Engineer: The target is an acyl carrier protein from Dyadobacter: MNEQIRALLAANCGLPYHSITDDANLSKDLGLDSLDTVDLVLQLEDLFKISIPDEDYQRLQTVRQFCEYLEGKVVATA

The starting binder is an antibody Fv, numbered sequentially along each chain: VH: EVKLEESGGGLVQPGGSMKLSCAASGFTSGNSKFDWVRQSPEKGLEWVAEIKKKINNYATNYAESVKGRFTISRDDSRSVVYLQMNNLKPEDTGIYYCTGGSFEYWGQGTTLTVSS VL: DIVLTQSPASLAVSLGQRATISCRASESVIGSRVNRLNWFQQKAGQPPKFLIYAGSILKSGVPARFSGSGSGTDFSLIIHPVEEDDTAVYFCQQVKNYPYTFGGGTKLEIK

Modelled complex:
Amino acid sequence: MNEQIRALLAANCGLPYHSITDDANLSKDLGLDSLDTVDLVLQLEDLFKISIPDEDYQRLQTVRQFCEYLEGKVVATA
Amino acid sequence: EVKLEESGGGLVQPGGSMKLSCAASGFTSGNSKFDWVRQSPEKGLEWVAEIKKKINNYATNYAESVKGRFTISRDDSRSVVYLQMNNLKPEDTGIYYCTGGSFEYWGQGTTLTVSS
Amino acid sequence: DIVLTQSPASLAVSLGQRATISCRASESVIGSRVNRLNWFQQKAGQPPKFLIYAGSILKSGVPARFSGSGSGTDFSLIIHPVEEDDTAVYFCQQVKNYPYTFGGGTKLEIK
């Protein structure tokens, strides 16, 4: 799961996989704007077969926060 | 904190040139696209030019009305975006806004007047 | 070019009531399953302020009384309840195709 999320971030940001650290801020460090984030969320919903409400992902700012949220969401919907 | 501040506007005669600057602080170097948008009473808000992120090789796009006359550029080491405007026409008159983060952030604007 | 037509050109709404502003696109603004449509607020003497992206998603810090709805070609900005601070011109913008285009604006006044 964490590797899949990092791979999607690397692809959407065009950064090397190793630049995607746990404390990296999606907007400040990875350069994702609001629309980039929507596109990323759609890819994550498709990959993990989950629904990510707008109010949830807007509160997630770091790679770690996204990974922890998604792990919890997948377990809850399995 | 993101801030955008335009400068370089003024009065110029038709056929003249002007270069606008936008001081763009609070963005990680190369990680934001920037656009110029102008506003006039006659045409409202009008997109002018785009310069993409470093990852997109700083690719540029222009409105047809300014293509060949205007050049958007950026210097990430100085955190500045530029708009070089040549062969200016009266219809280029307006307030020019620098915007970043895919229109999420806007400067206060600088006024260009092209008049005889 | 995608033409965005806003209606009405102006409206006056009583405090606490509902304002609805329409934006119609000459062709669909959906790209990669996302409505590529933004809403902005512009008060006199100020630059546009980003309110809503993707047709319906509020930018962080925008009051919950603003909402966006619609898809494809027909979009609405809804303000409920309207407050005095909402006096402004509102613009829609599409970012699906070059050139990016804006609507003509809708002036909201509090009566």
């Amino acid at each position: 799961m964490n590797e899949q999320i990092r791979a999607l971030l690397a692809a959407n940001c065009g950064l090397p996989y190793h630049s995607i650290t746990d404390d990296a801020n999606l907007s400040k460090d990875l350069g994702l704007d609001s629309l980039d984030t929507v596109d990323l969320v759609l890819q994550l919903e498709d990959l993990f077969k989950i629904s990510i409400p707008d109010e949830d992902y807007q509160r997630l700012q770091t790679v770690r926060q996204f990974c922890e949220y998604l792990e919890g969401k997948v377990v809850a919907t399995a | 904190e993101v801030k955008l501040e335009e400068s370089g506007g003024g009065l110029v005669q038709p056929g003249g040139s002007m270069k606008l600057s936008c001081a763009a602080s609070g963005f990680t170097s190369g990680n934001s696209k920037f656009d110029w948008v102008r506003q006039s009473p006659e045409k409202g808000l009008e997109w002018v030019a785009e310069i993409k992120k470093k990852i997109n090789n700083y690719a540029t796009n222009y409105a047809e009305s300014v293509k060949g006359r205007f050049t958007i550029s950026r210097d990430d080491s100085r955190s500045v975006v530029y708009l070089q405007m040549n062969n200016l026409k009266p219809e280029d008159t307006g307030i020019y806004y620098c915007t970043g983060g895919s229109f999420e952030y806007w400067g206060q604007g600088t006024t260009l007047t092209v008049s005889s | 070019d995608i033409v965005l037509t806003q209606s009405p050109a102006s409206l006056a709404v009583s405090l606490g009531q509902r304002a609805t502003i329409s934006c119609r696109a000459s062709e669909s603004v959906i790209g990669s399953r996302v409505n590529r449509l933004n809403w902005f607020q512009q008060k006199a003497g100020q630059p546009p302020k980003f309110l809503i992206y993707a047709g319906s998603i509020l930018k962080s810090g925008v009051p919950a009384r603003f909402s966006g709805s619609g898809s494809g070609t027909d979009f609405s900005l809804i303000i409920h309840p309207v407050e005095e601070d909402d006096t402004a011109v509102y613009f829609c913008q599409q970012v699906k195709n070059y050139p990016y285009t804006f609507g003509g604006g809708t002036k909201l006044e509090i009566k």

What does the site look like?

Analyst: It is rich in acidic residues. Heavy-chain K53 pairs with target D36, and light-chain R33 and R36 with target D46 and D39, while target V38 and L42 offer nonpolar surface. All structures and binding effects here come from computation rather than experiment.

Engineer: With the starting design as the template, what does heavy-chain E to T at position 104 do?

Analyst: The glutamate hydrogen-bonds to target S34. The substitution is predicted to weaken binding. The mutant has no reliable pose, but threonine may be too short to reach that serine.

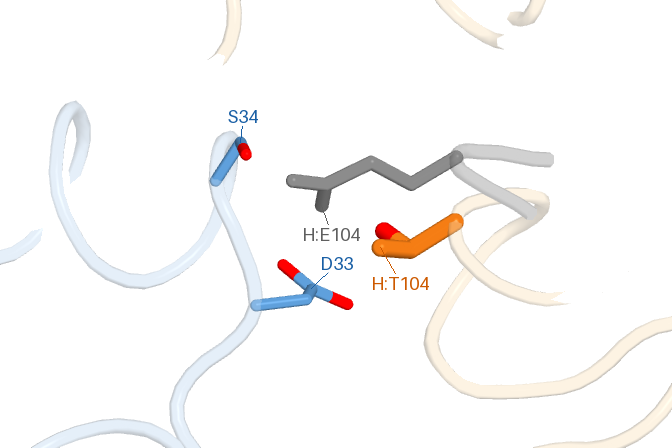
Heavy-chain E to T at position 104, with the old side chain gray, the new one orange, and target D33 and S34 blue. In every panel, a dashed line is a polar contact in that particular model; the text goes by what most predictions agree on, which may be fewer bonds.

Engineer: And heavy-chain I to P at position 55?

Analyst: The isoleucine rests against target G14. Predicted binding is essentially unchanged, so the template stays. Proline keeps that contact, suggesting isoleucine's shape is dispensable.

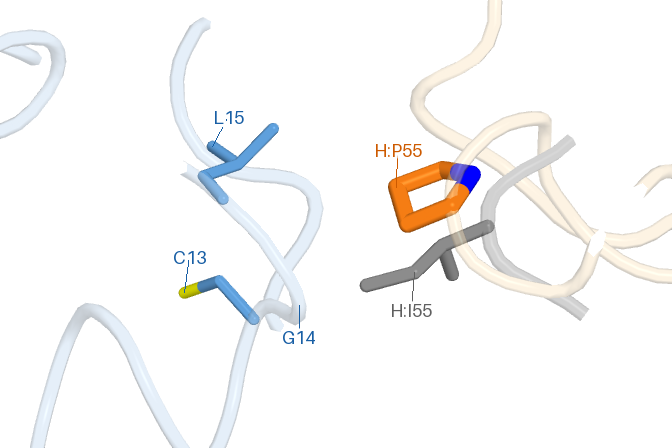
Heavy-chain I to P at position 55, beside target C13, G14 and L15.

Engineer: What about light-chain R to N at position 36 with V to L at position 95?

Analyst: The arginine forms a salt bridge with target D39, and the valine grazes target L35. Together they give a predicted loss. The new contacts are uncertain; losing the charge pair is a plausible cause, though neither substitution is isolated.

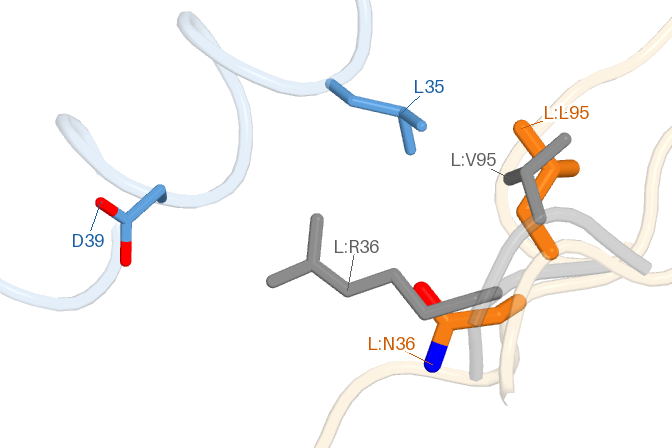
Light-chain R to N at position 36 and V to L at position 95, near target L35 and D39.

Engineer: Light-chain Y to K at position 53, plus L to Q at position 58?

Analyst: This framework tyrosine lies against target S34 and V38 and hydrogen-bonds to target Q58, as does the leucine's backbone. The mutant is expected to be a much weaker binder. No dependable structure emerges, but flexible lysine may replace the ring's broad surface poorly.

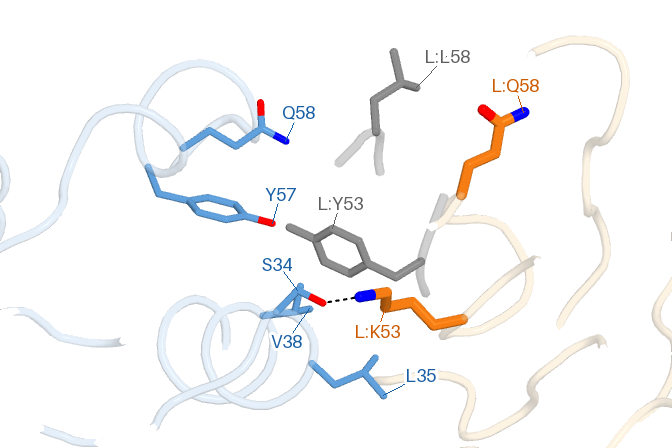
Light-chain Y to K at position 53 and L to Q at position 58, near target S34, V38 and Q58.

Engineer: Heavy-chain I to D at position 55, with light-chain Y to H at position 53?

Analyst: The isoleucine touches target G14, and the tyrosine target S34, V38 and Q58. The pair is predicted to diminish binding sharply. Without a trustworthy pose, both the smaller ring and the added negative charge are suspects.

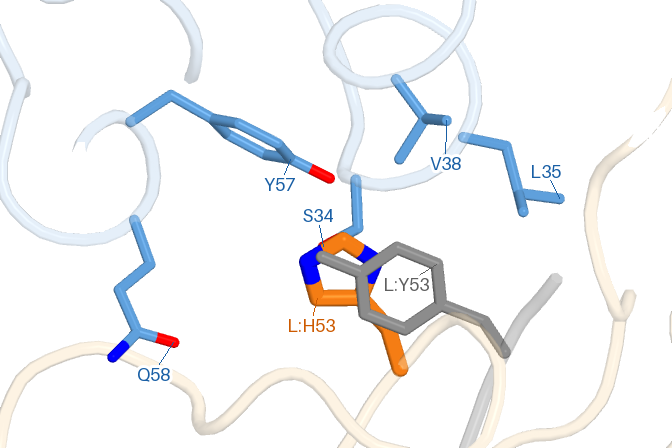
Light-chain Y to H at position 53, near target S34, V38 and Q58.

Engineer: How about heavy-chain I to G at position 55 and S to P at position 102?

Analyst: The isoleucine meets target G14, and the serine hydrogen-bonds to target D33. Predicted binding holds level, and neither substitution is kept. Glycine barely reaches its neighbor, while proline sits against the aspartate. Heavy-chain T28 gains hydrogen bonds as heavy-chain K53 loses its salt bridge, so the effects may cancel.

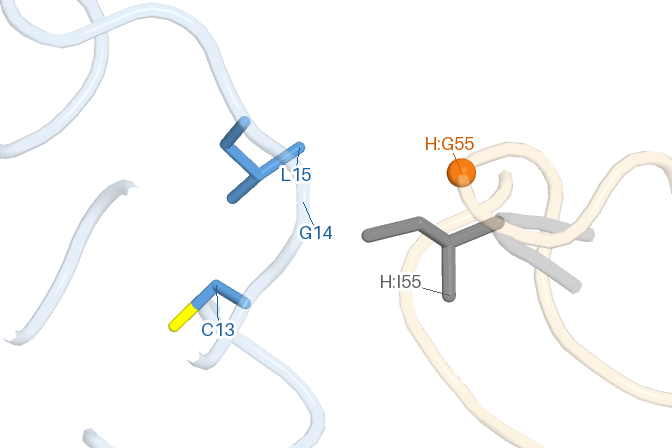
Heavy-chain I to G at position 55, beside target C13, G14 and L15.

Engineer: And heavy-chain S to I at position 102 alone?

Analyst: That removes the hydroxyl bonded to target D33, and the predicted loss is large. The geometry is unresolved, but a bulky, branched hydrocarbon may suit this acidic spot less than serine or compact proline.

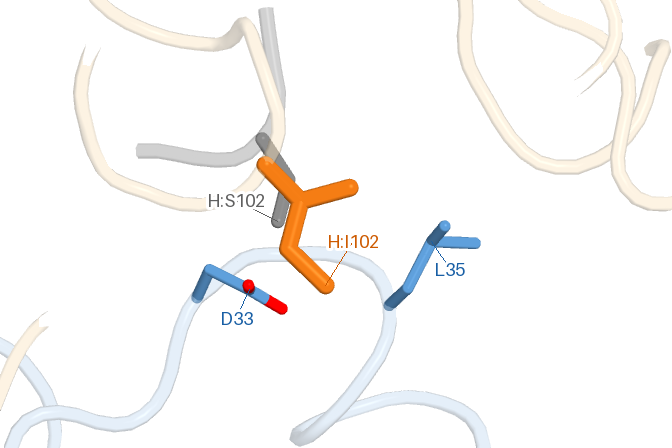
Heavy-chain S to I at position 102, near target D33 and L35.

Engineer: Heavy-chain T to H at position 28, with light-chain L to A at position 58?

Analyst: The threonine bonds to the backbone of target K28, and the leucine's backbone to target Q58. Little change in binding is predicted, so the template stands. Histidine bonds to the backbones of target K28 and D29. Alanine preserves the backbone bond, which apparently needs no leucine side chain.

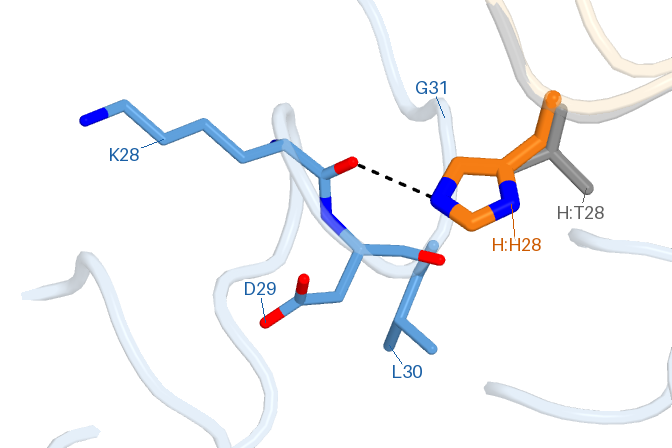
Heavy-chain T to H at position 28, near target K28 and D29, with the old binder overlaid on the new pose.

Engineer: What about heavy-chain I to N at position 55 and S to N at position 102?

Analyst: The old residues contact target G14 and D33, respectively. The pair is predicted to strengthen binding and becomes the template. Heavy-chain N55 still touches target G14 and adds a hydrogen bond to the backbone of target C13, while heavy-chain N102 rests on target D33. The added bond may help, but the credit cannot be divided.

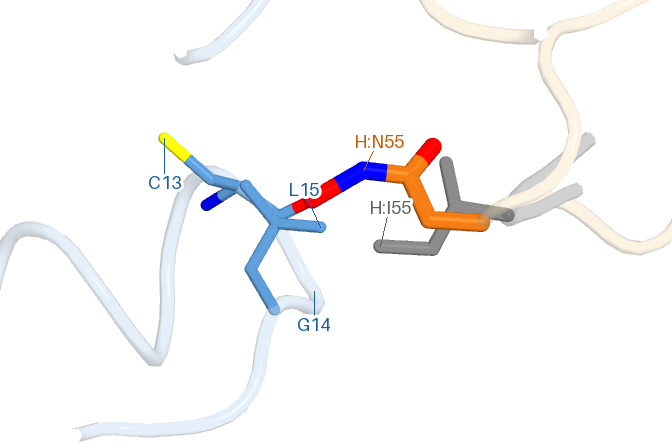
Heavy-chain I to N at position 55, beside target C13, G14 and L15.

Engineer: Light-chain R to Y at position 33, with Y to P at position 53?

Analyst: The arginine pairs with target D46, and the tyrosine contacts target S34, V38 and Q58. A far weaker binder is expected. Its placement is unclear, though removing both a salt bridge and an aromatic surface could explain that.

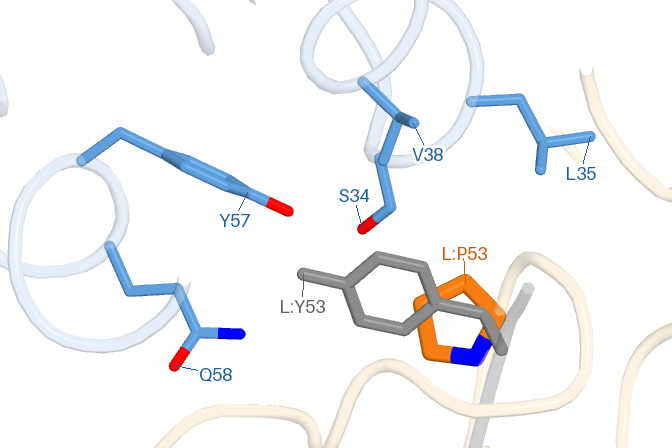
Light-chain Y to P at position 53, near target S34, V38 and Q58.

Engineer: What does heavy-chain N to G at position 102 do?

Analyst: The asparagine lies against target D33. Replacing it brings a predicted gain, and this mutant becomes the template. Glycine hardly touches the aspartate, but heavy-chain V2 reaches target K28, and heavy-chain T28 gains bonds to target K28 and D29. Shedding the side chain may let the binder settle differently, despite losing contacts such as the salt bridge to target D36.

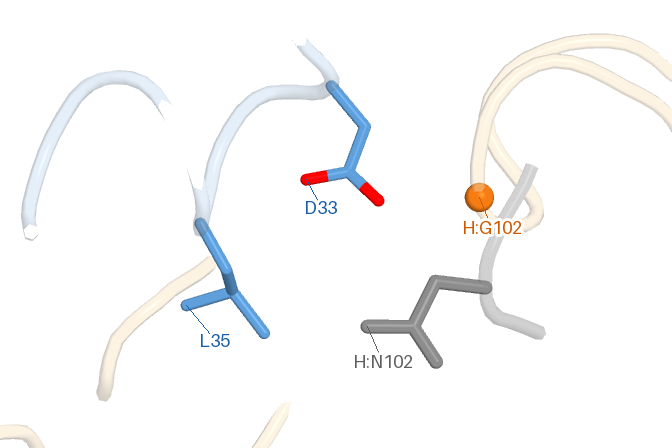
Heavy-chain N to G at position 102, near target D33 and L35.

Engineer: And heavy-chain G to T at position 101?

Analyst: That glycine only brushes target D33. The substitution is predicted to boost binding greatly and joins the template. Threonine bonds to the backbone of target S27 and nestles against target S27, G31, L32 and D33. It probably fills empty space while satisfying a polar backbone group.

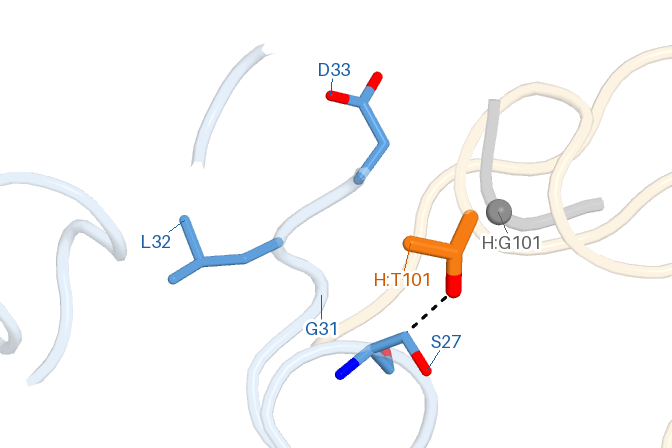
Heavy-chain G to T at position 101, among target S27, G31, L32 and D33.

Engineer: Light-chain N to P at position 38?

Analyst: The asparagine makes only marginal contact with target L35. Binding is predicted to weaken greatly. Proline makes no consistent contact, and heavy-chain K53 and T101 lose bonds to the target backbone. Proline may distort the structure supporting the interface.

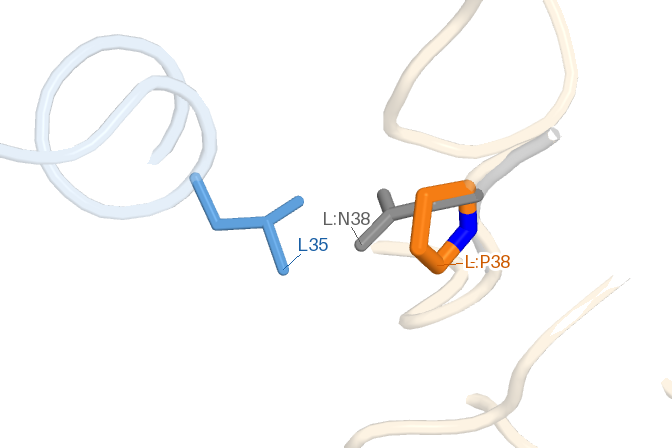
Light-chain N to P at position 38, near target L35.

Engineer: How about heavy-chain N to D at position 31?

Analyst: The asparagine touches target L15 and bonds to the backbone of target D29. This is a large predicted loss. Aspartate merely skims target D29, L30 and G31, probably because it lacks the amide's hydrogen-bond donor and brings negative charge to an acidic surface.

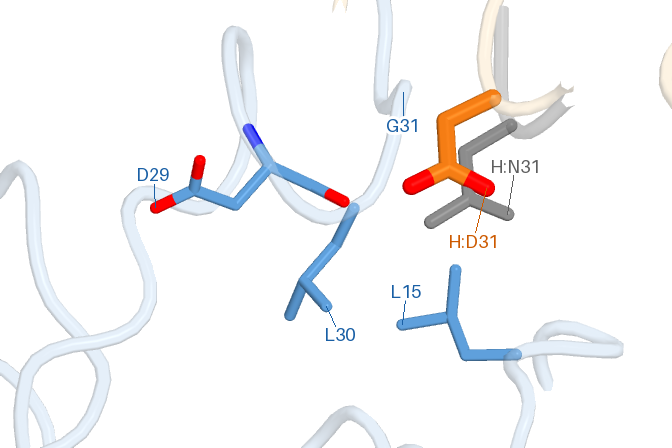
Heavy-chain N to D at position 31, near target L15, D29, L30 and G31.

Engineer: Heavy-chain E to R at position 104?

Analyst: In this template, the glutamate touches target D33 and bonds to both the backbone and side chain of target S34. The mutant is expected to be a much weaker binder. Its contacts cannot be assigned, but arginine, a hydrogen-bond donor, probably cannot replace glutamate as an acceptor.

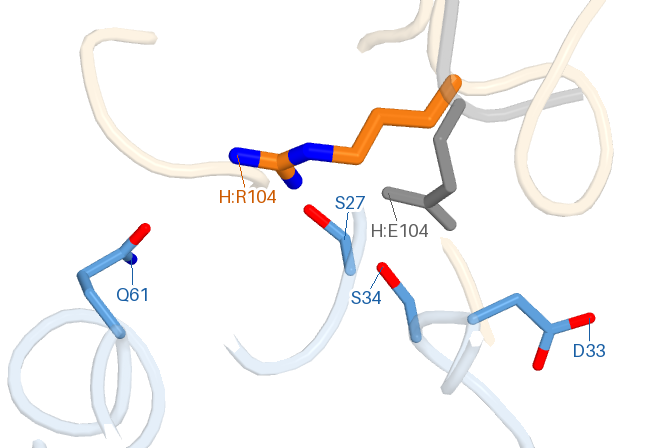
Heavy-chain E to R at position 104, overlaid on the earlier pose, near target D33 and S34.

Engineer: And light-chain S to A at position 60?

Analyst: The serine barely reaches target Q58 and Q61. Predicted binding is about the same, so the template stays. Alanine still grazes target Q58, suggesting the hydroxyl contributes little.

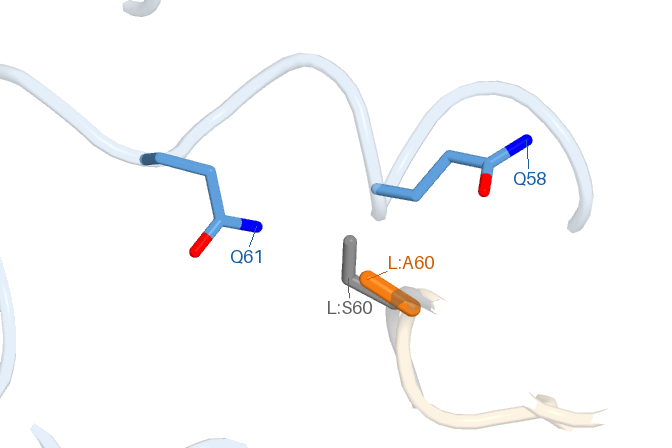
Light-chain S to A at position 60, near target Q58 and Q61.

Engineer: Which design comes out best?

Analyst: The one with heavy-chain I to N at position 55, G to T at position 101 and S to G at position 102. It is expected to be a much stronger binder than the start, with a confidently modelled interface: VH: EVKLEESGGGLVQPGGSMKLSCAASGFTSGNSKFDWVRQSPEKGLEWVAEIKKKNNNYATNYAESVKGRFTISRDDSRSVVYLQMNNLKPEDTGIYYCTGTGFEYWGQGTTLTVSS VL: DIVLTQSPASLAVSLGQRATISCRASESVIGSRVNRLNWFQQKAGQPPKFLIYAGSILKSGVPARFSGSGSGTDFSLIIHPVEEDDTAVYFCQQVKNYPYTFGGGTKLEIK

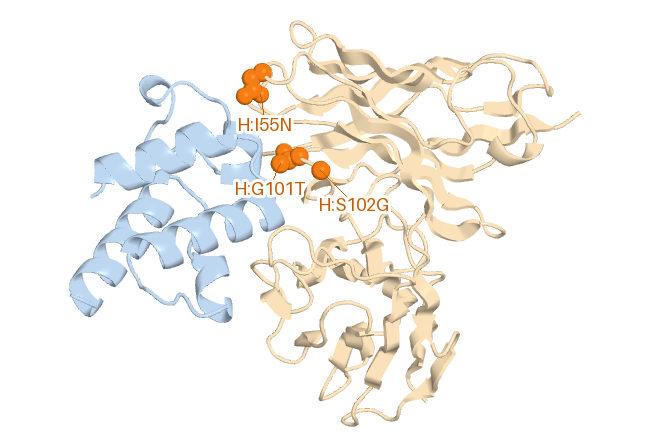
The final complex, with the target pale blue, the binder pale orange and the changed side chains as orange spheres.

Engineer: So what does this target want from a binder?

Analyst: The predictions favor neutral polar side chains that hydrogen-bond to its backbone: heavy-chain T101 and N31 most clearly, and probably N55. They prefer glycine at heavy-chain position 102 and a long acceptor, glutamate, at 104 facing target S34. Aromatic light-chain Y53 and the salt-bridging light-chain R33 and R36 look worth keeping, although that evidence comes from paired substitutions.

They disfavor aspartate at heavy-chain position 31, isoleucine at 102, threonine or arginine at 104, and proline at light-chain position 38. Even on this acidic target, positive charge appears useful only where the local partner suits it.